# Mutating a minibinder against a Klebsiella/Raoultella GGDEF family protein

The target was a sensory box/GGDEF family protein from the Klebsiella/Raoultella group, possibly a single domain of it.

Target sequence: MSRNPAGFCQITRDISEQKAINDRIAWMARYDALTGLPNRVEFFERVEKLITGNDARRFAIFTIDLDKFKEINDLQGHLIGDQLLQRVAGAVLKTLQKEEMVARFGGDEFVAVKPFSDEGKWMPCCAPVALLQR

Starting minibinder: GVSFKILALLYDADEGRILRTATYKVTVDIDDDGDDVKVEVILRVIEDDGDEVEARVIRAFIDDDGNLWIRFLFTFTYDGETFEAELDVVIPR

Folding the sequences together gives this model.
Amino acid sequence: MSRNPAGFCQITRDISEQKAINDRIAWMARYDALTGLPNRVEFFERVEKLITGNDARRFAIFTIDLDKFKEINDLQGHLIGDQLLQRVAGAVLKTLQKEEMVARFGGDEFVAVKPFSDEGKWMPCCAPVALLQR
Amino acid sequence: GVSFKILALLYDADEGRILRTATYKVTVDIDDDGDDVKVEVILRVIEDDGDEVEARVIRAFIDDDGNLWIRFLFTFTYDGETFEAELDVVIPR
């Protein structure tokens, strides 16, 4: 049996170093590296939190696929395509409301979710790709 | 022109299932000859649940930075209730 204080200190230090590495890996596993938007994993975890942490029962979910994005990459190069996606993500991030969320699932696919109020009424702000909303 | 697809879903968290679905093709034609920019948006249903999801374009324009803005209104009807959601799509050009 071992109550070695030196063993406890080493285990504590190893855990701290592993936690920092794991935190970085966890971020990279949940966010799209190009755009900084949530990826599919983070999107579904946030949807689960919305379901369990809110009174909202109904949600609108939108998937937007950009046609011919591959052609843009093929014709103008991946750098131009990447810059386009980053501009889209930047505009979206500036305009999101507290309970709105947009994610990039890959390539040219963006997904948004918006909870409805209890009455299913008018929700004037939903910005899956970006929003200029007053 | 610019084209993209929208899949619209009404999801029920209590039943854990999709109540309504519709897929739309959006085609945008921009006629920009300097001072007179025209934006025409055509919204076409590809697949739906028997007309219980409706979609309209309520605003479309090009901003000063050249970005295309399109605001859609989606109306879902389920079990006598109506759910409306606006979706703004912004596409940099």
């Amino acid at each position: 049996m071992s109550r070695n204080p030196a063993g406890f200190c080493q285990i504590t230090r190893d855990i701290s170093e592993q936690k920092a590495i794991n935190d970085r890996i966890a971020w990279m596993a949940r966010y799209d590296a190009l755009t900084g938007l949530p990826n599919r994993v983070e999107f579904f975890e946030r949807v689960e939190k919305l379901i369990t942490g809110n009174d909202a029962r109904r949600f609108a979910i939108f998937t937007i696929d950009l046609d011919k994005f591959k052609e843009i990459n093929d014709l103008q190069g991946h750098l131009i395509g990447d810059q386009l996606l980053q501009r889209v993500a930047g505009a979206v991030l500036k305009t999101l409301q507290k309970e709105e969320m947009v994610a990039r699932f890959g390539g040219d696919e963006f997904v948004a979710v918006k909870p409805f109020s209890d009455e299913g009424k008018w929700m004037p702000c939903c910005a899956p790709v970006a929003l200029l909303q007053r | 022109g610019v084209s993209f697809k929208i899949l619209a879903l009404l999801y029920d968290a209590d039943e854990g299932r999709i109540l309504r679905t519709a897929t739309y093709k959006v085609t945008v034609d921009i006629d920009d000859d300097g001072d007179d920019v025209k934006v025409e948006v055509i919204l076409r249903v590809i697949e739906d649940d028997g007309d219980e999801v409706e979609a309209r374009v309520i605003r479309a324009f090009i901003d000063d930075d050249g970005n295309l803005w399109i605001r859609f209104l989606f109306t879902f009807t389920y079990d006598g209730e109506t759910f409306e959601a606006e979706l703004d799509v912004v596409i940099p050009r």

Every structure here, and every gain, loss or lack of change, is a computational estimate rather than a measurement.

## Step 1: Binder position 88

The first mutation put glutamate in place of Asp88, a sixth-strand residue whose backbone hydrogen-bonded to that of target Cys126. Predicted binding was unchanged, and the starting design remained the reference, the design to beat. Glu88 only brushed target Cys126, Ala127 and Pro128, so that hydrogen bond was apparently dispensable.

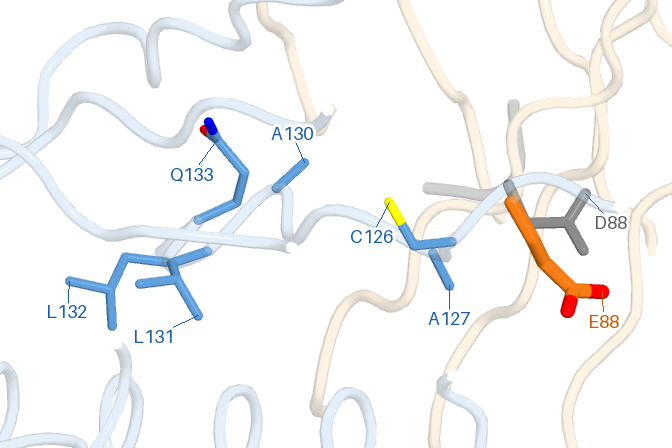
Glutamate (orange) in place of binder Asp88 (gray), with target residues in blue, including Cys126 and Ala127. Dashes in these pictures mark polar contacts in a single prediction; only those that persist from model to model count as bonds in the text.

## Step 2: Binder position 83

Asparagine went in place of Phe83, which lay on the sixth strand against target Arg58, Phe116 and Gly120. Predicted affinity held level, so the reference stayed. Asn83 still touched Phe116 and Gly120 and hydrogen-bonded to Arg58, a polar contact that may have compensated for the missing ring.

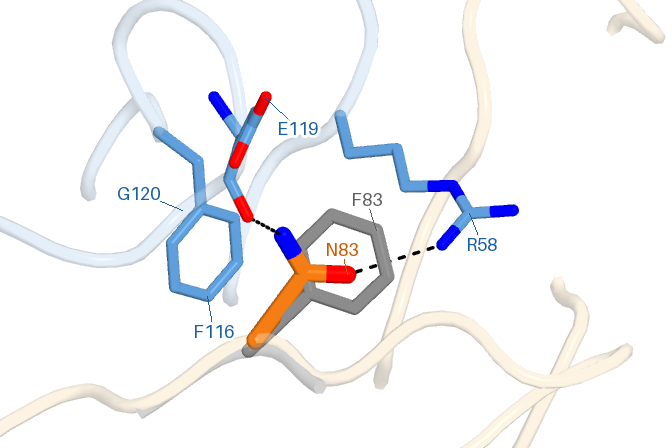
Asparagine in place of binder Phe83, with target Arg58, Phe116 and Gly120.

## Step 3: Binder position 69

Leucine was tried in place of Trp69, a fifth-strand residue with no consistent hold on the target. The variant scored alongside the reference and was set aside. Leu69 found no lasting partner either, which suggests that this position contributed little in the starting design.

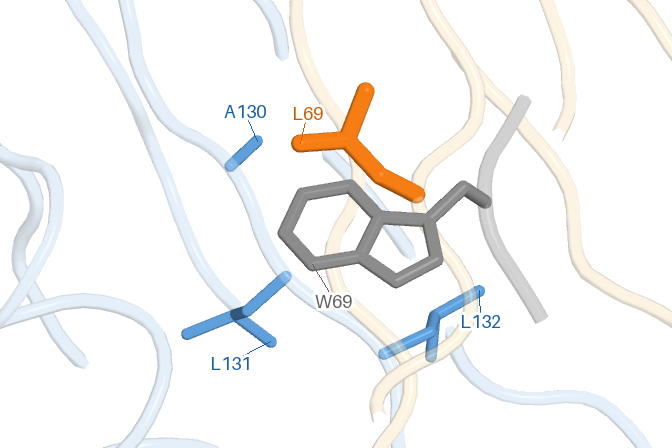
Leucine in place of binder Trp69, with target Ala130, Leu131 and Leu132.

## Step 4: Binder position 11

This step put valine in place of Tyr11, on the first strand. The tyrosine rested against target Phe59 and Ile61 and formed a backbone hydrogen bond with Phe59. There was no predicted gain or loss, and tyrosine stayed. Valine preserved all these contacts, so a small, hydrophobic side chain that favors strands seemed sufficient.

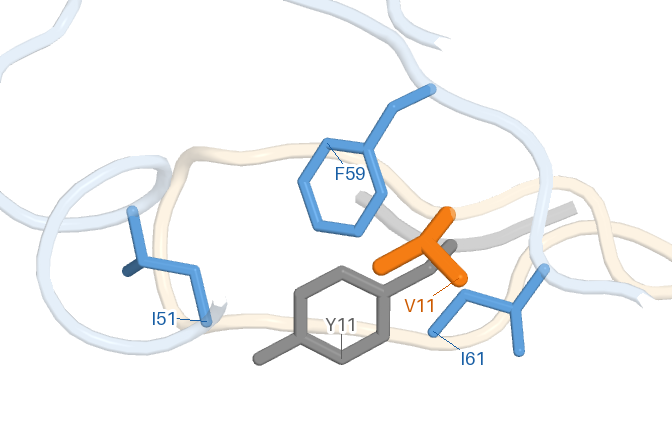
Valine in place of binder Tyr11, with target Ile51, Phe59 and Ile61.

## Step 5: Binder position 87

Serine went in place of Leu87, a sixth-strand residue nestled against target Phe62. Predicted affinity fell, and the mutation was rejected. Ser87 no longer reached Phe62 and merely grazed target Lys114. Leucine can cover an aromatic ring and shield it from water, whereas the short, polar serine probably left that surface poorly filled.

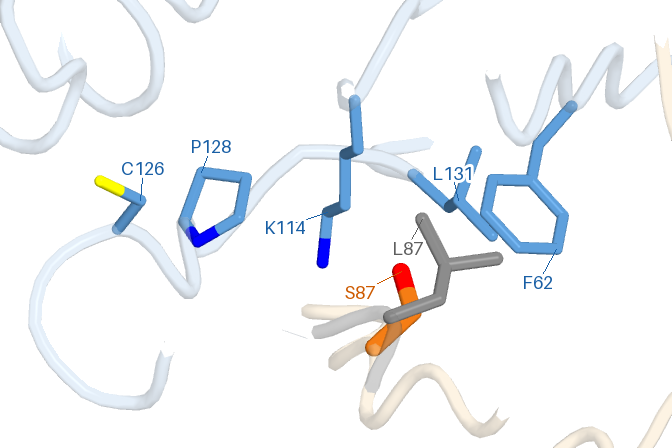
Serine in place of binder Leu87, with target Phe62, Lys114 and Cys126.

## Step 6: Binder position 92

Alanine was tried in place of Pro92, in the loop at the binder's C-terminus, where proline touched Leu84, Arg87 and Val88 of a target helix. Predicted binding was stronger, and this design became the reference.

Ala92 retained only the Leu84 contact, but binder Val90 now met target Val88, and binder Asn67 hydrogen-bonded to target Arg87. Proline restricts the backbone, so removing it may have let the neighboring residues settle against the helix.

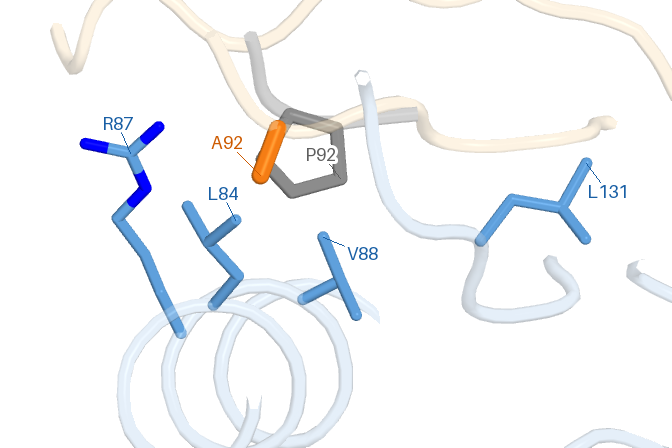
Alanine in place of binder Pro92, with target Leu84, Arg87 and Val88.

## Step 7: Binder position 3

Next came threonine in place of Ser3, a first-strand residue that in this reference only skimmed target Lys68. Predicted binding was much the same, so serine remained. Thr3 hydrogen-bonded to target Asp67, while binder Lys25 lost its salt bridge to that aspartate. One polar contact may simply have replaced another.

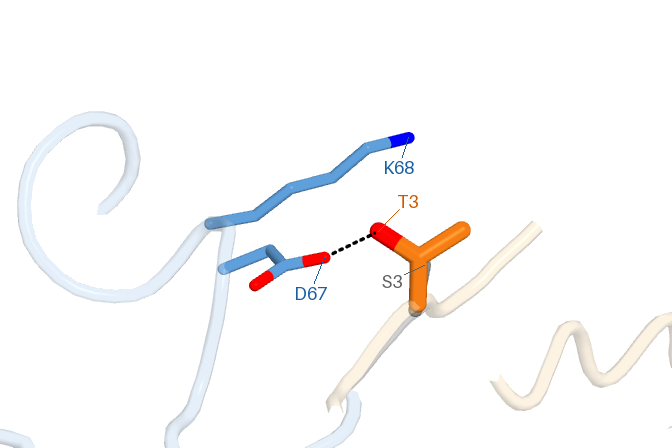
Threonine in place of binder Ser3, with target Asp67 and Lys68.

## Step 8: Binder position 5

Arginine went in place of Lys5, whose backbone paired the first strand with target Asp65. Predicted affinity neither rose nor fell, and the reference stood. Arg5 kept the pairing and added a salt bridge to target Asp67. Charged groups must shed water to meet, which may explain why the new bridge brought no net benefit.

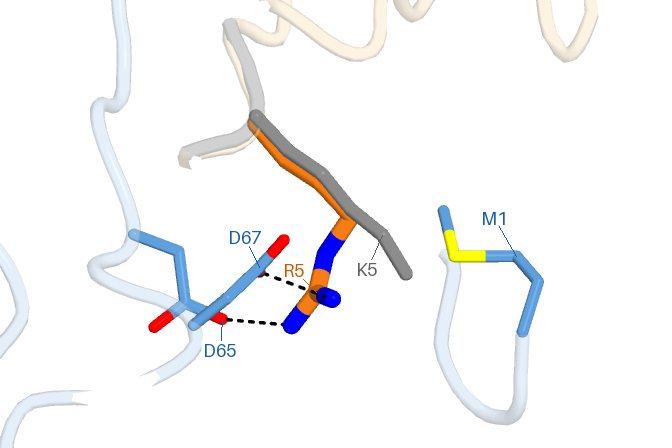
Arginine in place of binder Lys5, with target Asp65 and Asp67.

## Step 9: Binder position 7

This mutation put glutamine in place of Leu7, which leaned on target Thr63 from the first strand and shared a backbone hydrogen bond with it. The result was a predicted gain, and the design, now carrying Gln7 and Ala92, became the reference.

Gln7 held the backbone bond but gave up the side-chain packing, and no new contact appeared to explain the gain. Possibly a polar side chain suited the surroundings of the threonine better than a purely hydrophobic one.

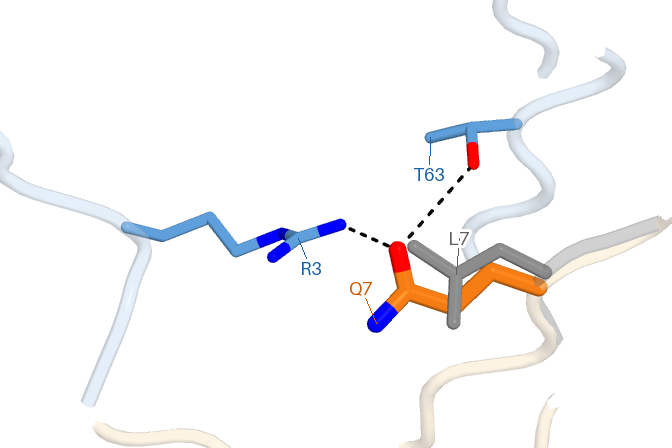
Glutamine in place of binder Leu7, with target Arg3 and Thr63.

## Step 10: Binder position 83

Histidine was tried in place of Phe83, which in this reference touched target Arg58 and Phe116. The variant scored neither above nor below the reference and was not kept. His83 met both residues, so a smaller, more polar ring appeared to serve equally well.

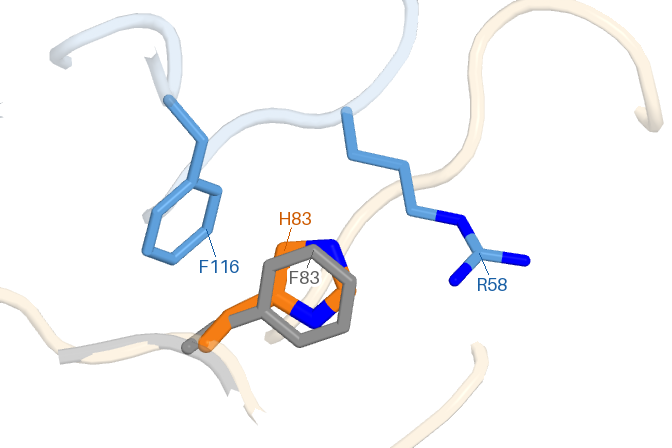
Histidine in place of binder Phe83, with target Arg58 and Phe116.

## Step 11: Binder position 83

Glutamine went in place of Phe83, at the same spot beside target Arg58 and Phe116. Predicted binding was unchanged, and the reference stayed. Gln83 maintained both contacts and hydrogen-bonded to Arg58. As with asparagine, an amide seemed a fair exchange for the ring.

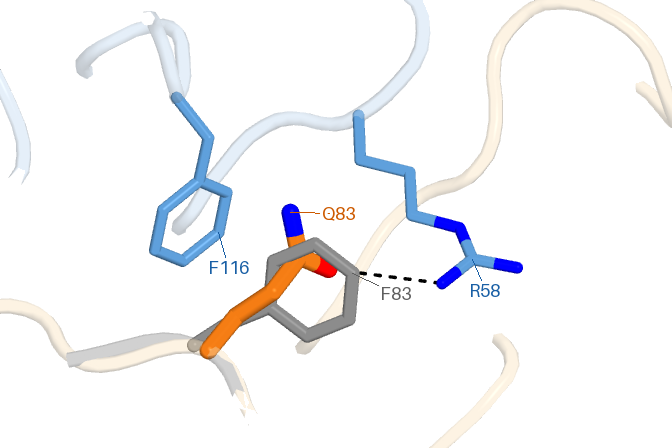
Glutamine in place of binder Phe83, with target Arg58 and Phe116.

## Step 12: Binder position 91

This step put valine in place of Ile91, which sat against target Leu132 at the end of the sixth strand. Predicted affinity stayed level, and isoleucine was retained. The shorter valine made only glancing contact with target Val88, Val129 and Ala130, suggesting that reaching Leu132 from here mattered little.

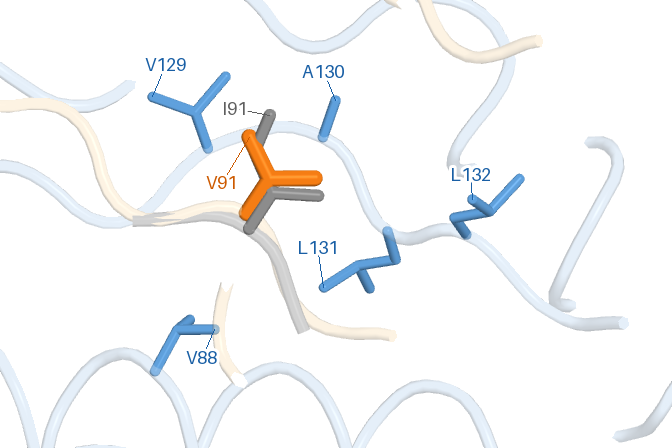
Valine in place of binder Ile91, with target Val88, Val129, Ala130 and Leu132.

## Step 13: Binder position 7

Threonine was tried in place of Gln7, the backbone partner of target Thr63. No predicted gain or loss followed, so glutamine remained. Thr7 made the same hydrogen bond. That two differently shaped polar residues performed alike fits the idea that polarity mattered more here than a specific side-chain contact.

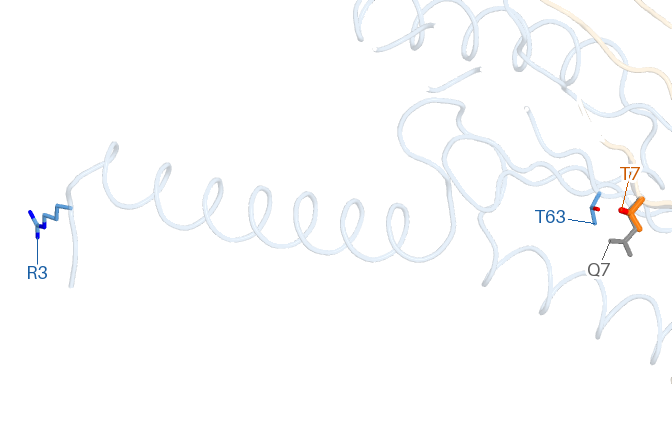
Threonine in place of binder Gln7, with target Arg3 and Thr63.

## Step 14: Binder position 86

Methionine went in place of Glu86, a sixth-strand residue lying against Trp122 in a target loop. The variant scored about even with the reference and was set aside. Met86 stayed on the tryptophan and added backbone hydrogen bonds to target Met123 and Cys125. The contacts do not explain why this extra pairing failed to help.

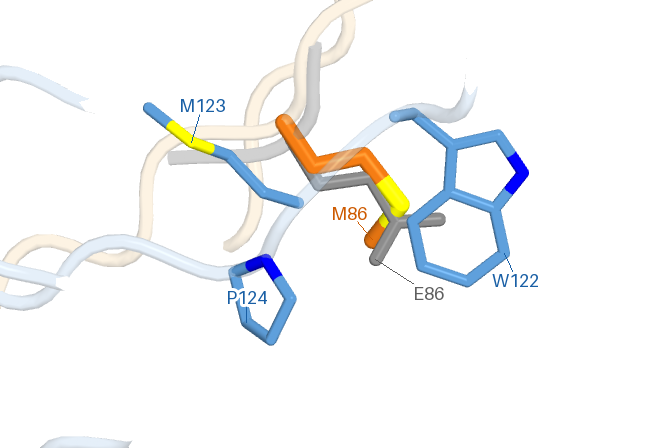
Methionine in place of binder Glu86, with target Trp122, Met123 and Pro124.

## Step 15: Binder position 4

Next was methionine in place of Phe4, a first-strand residue that in this reference only brushed the target from Ile64 to Asp67. Predicted binding was no stronger or weaker, and the reference held. The flexible Met4 settled against target Ile64, Leu66 and Leu132. Binder Asp65, however, lost its backbone hydrogen bond to target Arg87, perhaps offsetting the closer fit.

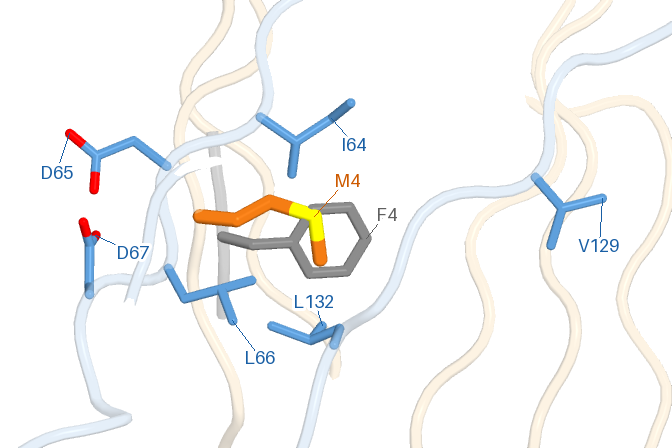
Methionine in place of binder Phe4, with target Ile64, Leu66 and Leu132.

## Step 16: Binder position 4

This mutation put alanine in place of Phe4, removing the ring that skimmed target Ile64 through Asp67. Predicted affinity was essentially unmoved, and phenylalanine stayed. Ala4 touched target Leu66. With both alanine and methionine tolerated, side-chain size seemed to count for little here.

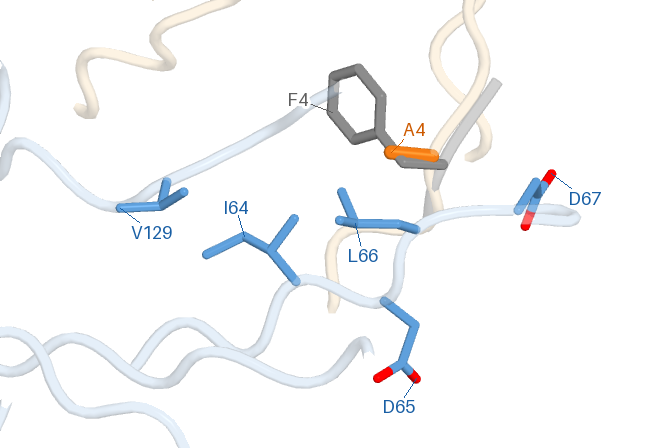
Alanine in place of binder Phe4, with target Ile64, Asp65, Leu66 and Asp67.

## Step 17: Binder position 83

Glutamate was tried in place of Phe83, the neighbor of target Arg58 and Phe116. Predicted binding was unchanged, leaving the reference as it was. Glu83 touched both and formed a salt bridge with Arg58. Binder Asp12 and Glu81 already paired with that arginine, so another acid may have had little to add.

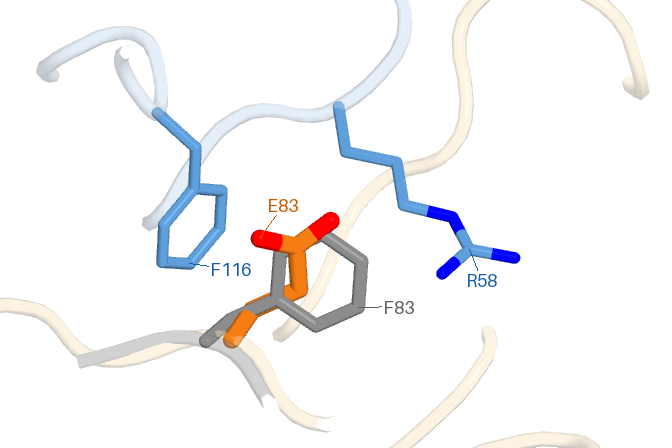
Glutamate in place of binder Phe83, with target Arg58 and Phe116.

## Step 18: Binder position 83

Leucine went in place of Phe83, whose ring spanned target Arg58 and Phe116. The variant scored on a par with the reference and was not adopted. Leu83 met only Phe116. Every residue tried here kept that contact, while neither aromaticity nor contact with Arg58 appeared necessary.

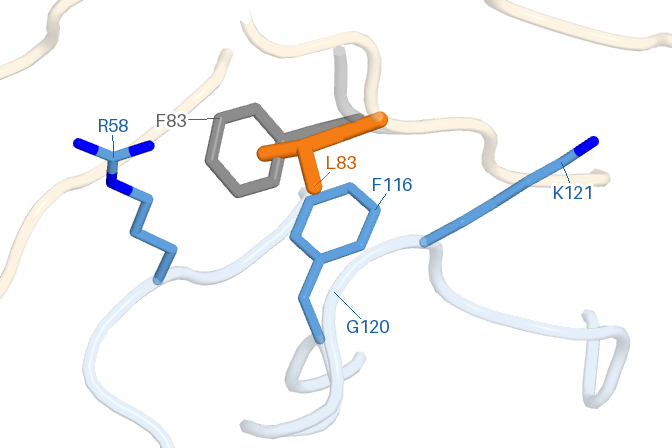
Leucine in place of binder Phe83, with target Arg58, Phe116, Gly120 and Lys121.

## Step 19: Binder position 86

This step put tyrosine in place of Glu86, beside target Trp122. Predicted affinity showed no clear shift, and glutamate remained. Tyr86 also lay against the tryptophan. Acidic, sulfur-containing and aromatic side chains had all fared alike, suggesting that this loop contact was undemanding.

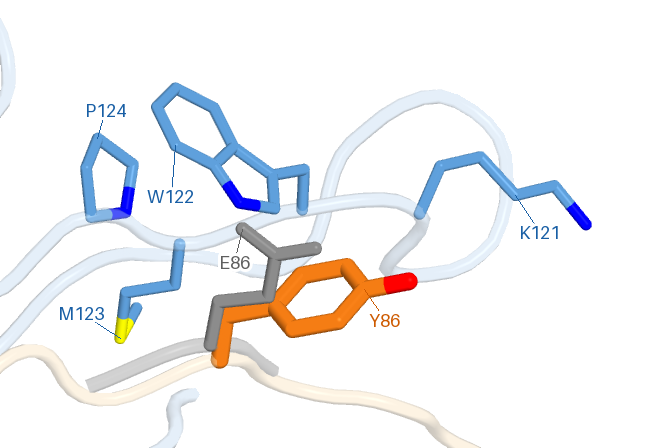
Tyrosine in place of binder Glu86, with target Lys121, Trp122 and Met123.

## The resulting design

The best design came from step 9 and carried two mutations, alanine in place of Pro92 and glutamine in place of Leu7. Its predicted binding was far stronger than that of the starting design, and its interface was modelled with confidence.

Final minibinder: GVSFKIQALLYDADEGRILRTATYKVTVDIDDDGDDVKVEVILRVIEDDGDEVEARVIRAFIDDDGNLWIRFLFTFTYDGETFEAELDVVIAR

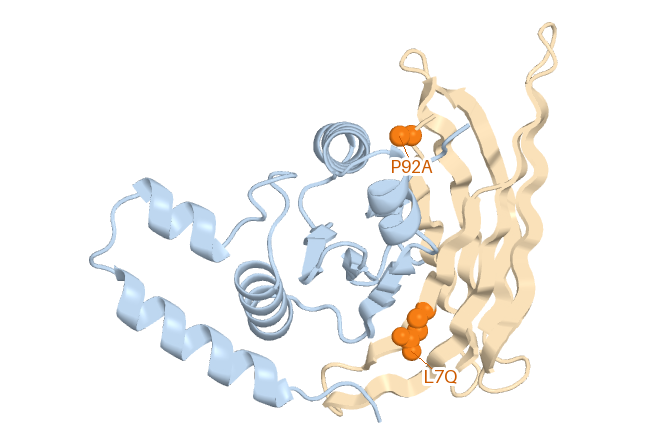
The final complex, with the target pale blue, the binder pale orange and the mutated side chains, Gln7 and Ala92, as orange spheres.

## What this target wants from a binder

The predictions favored a binder that pairs strand to strand with the target. Binder positions 3, 5, 7, 9 and 11 made backbone hydrogen bonds with target Asp67, Asp65, Thr63, Ile61 and Phe59, respectively. Along this strand, position 7 did better with polar glutamine than with leucine, and threonine matched glutamine. Position 11 accepted either tyrosine or valine.

Hydrophobic side chains covered the target's aromatic residues: binder Ala8, Phe74, Ala85 and Leu87 met Phe62, while binder Leu10, Phe76, Phe83 and Ala85 met Phe116. Binder Asp12, Asp14 and Glu81 supplied negative charge to target Arg57 and Arg58. Of these positions, only 83 and 87 were tested. Position 83 took every replacement offered, whereas position 87 appeared to need a substantial hydrophobic side chain.

At the target helix bearing Leu84, Arg87 and Val88, the predictions favored alanine at binder position 92, with binder Val90 and Asn67 making contacts nearby.

The choices to avoid, by these estimates, were serine at binder position 87, proline at 92 and leucine at 7. Extra salt bridges from positions 5 and 83, or different side chains at 4 and 86, brought no predicted gain.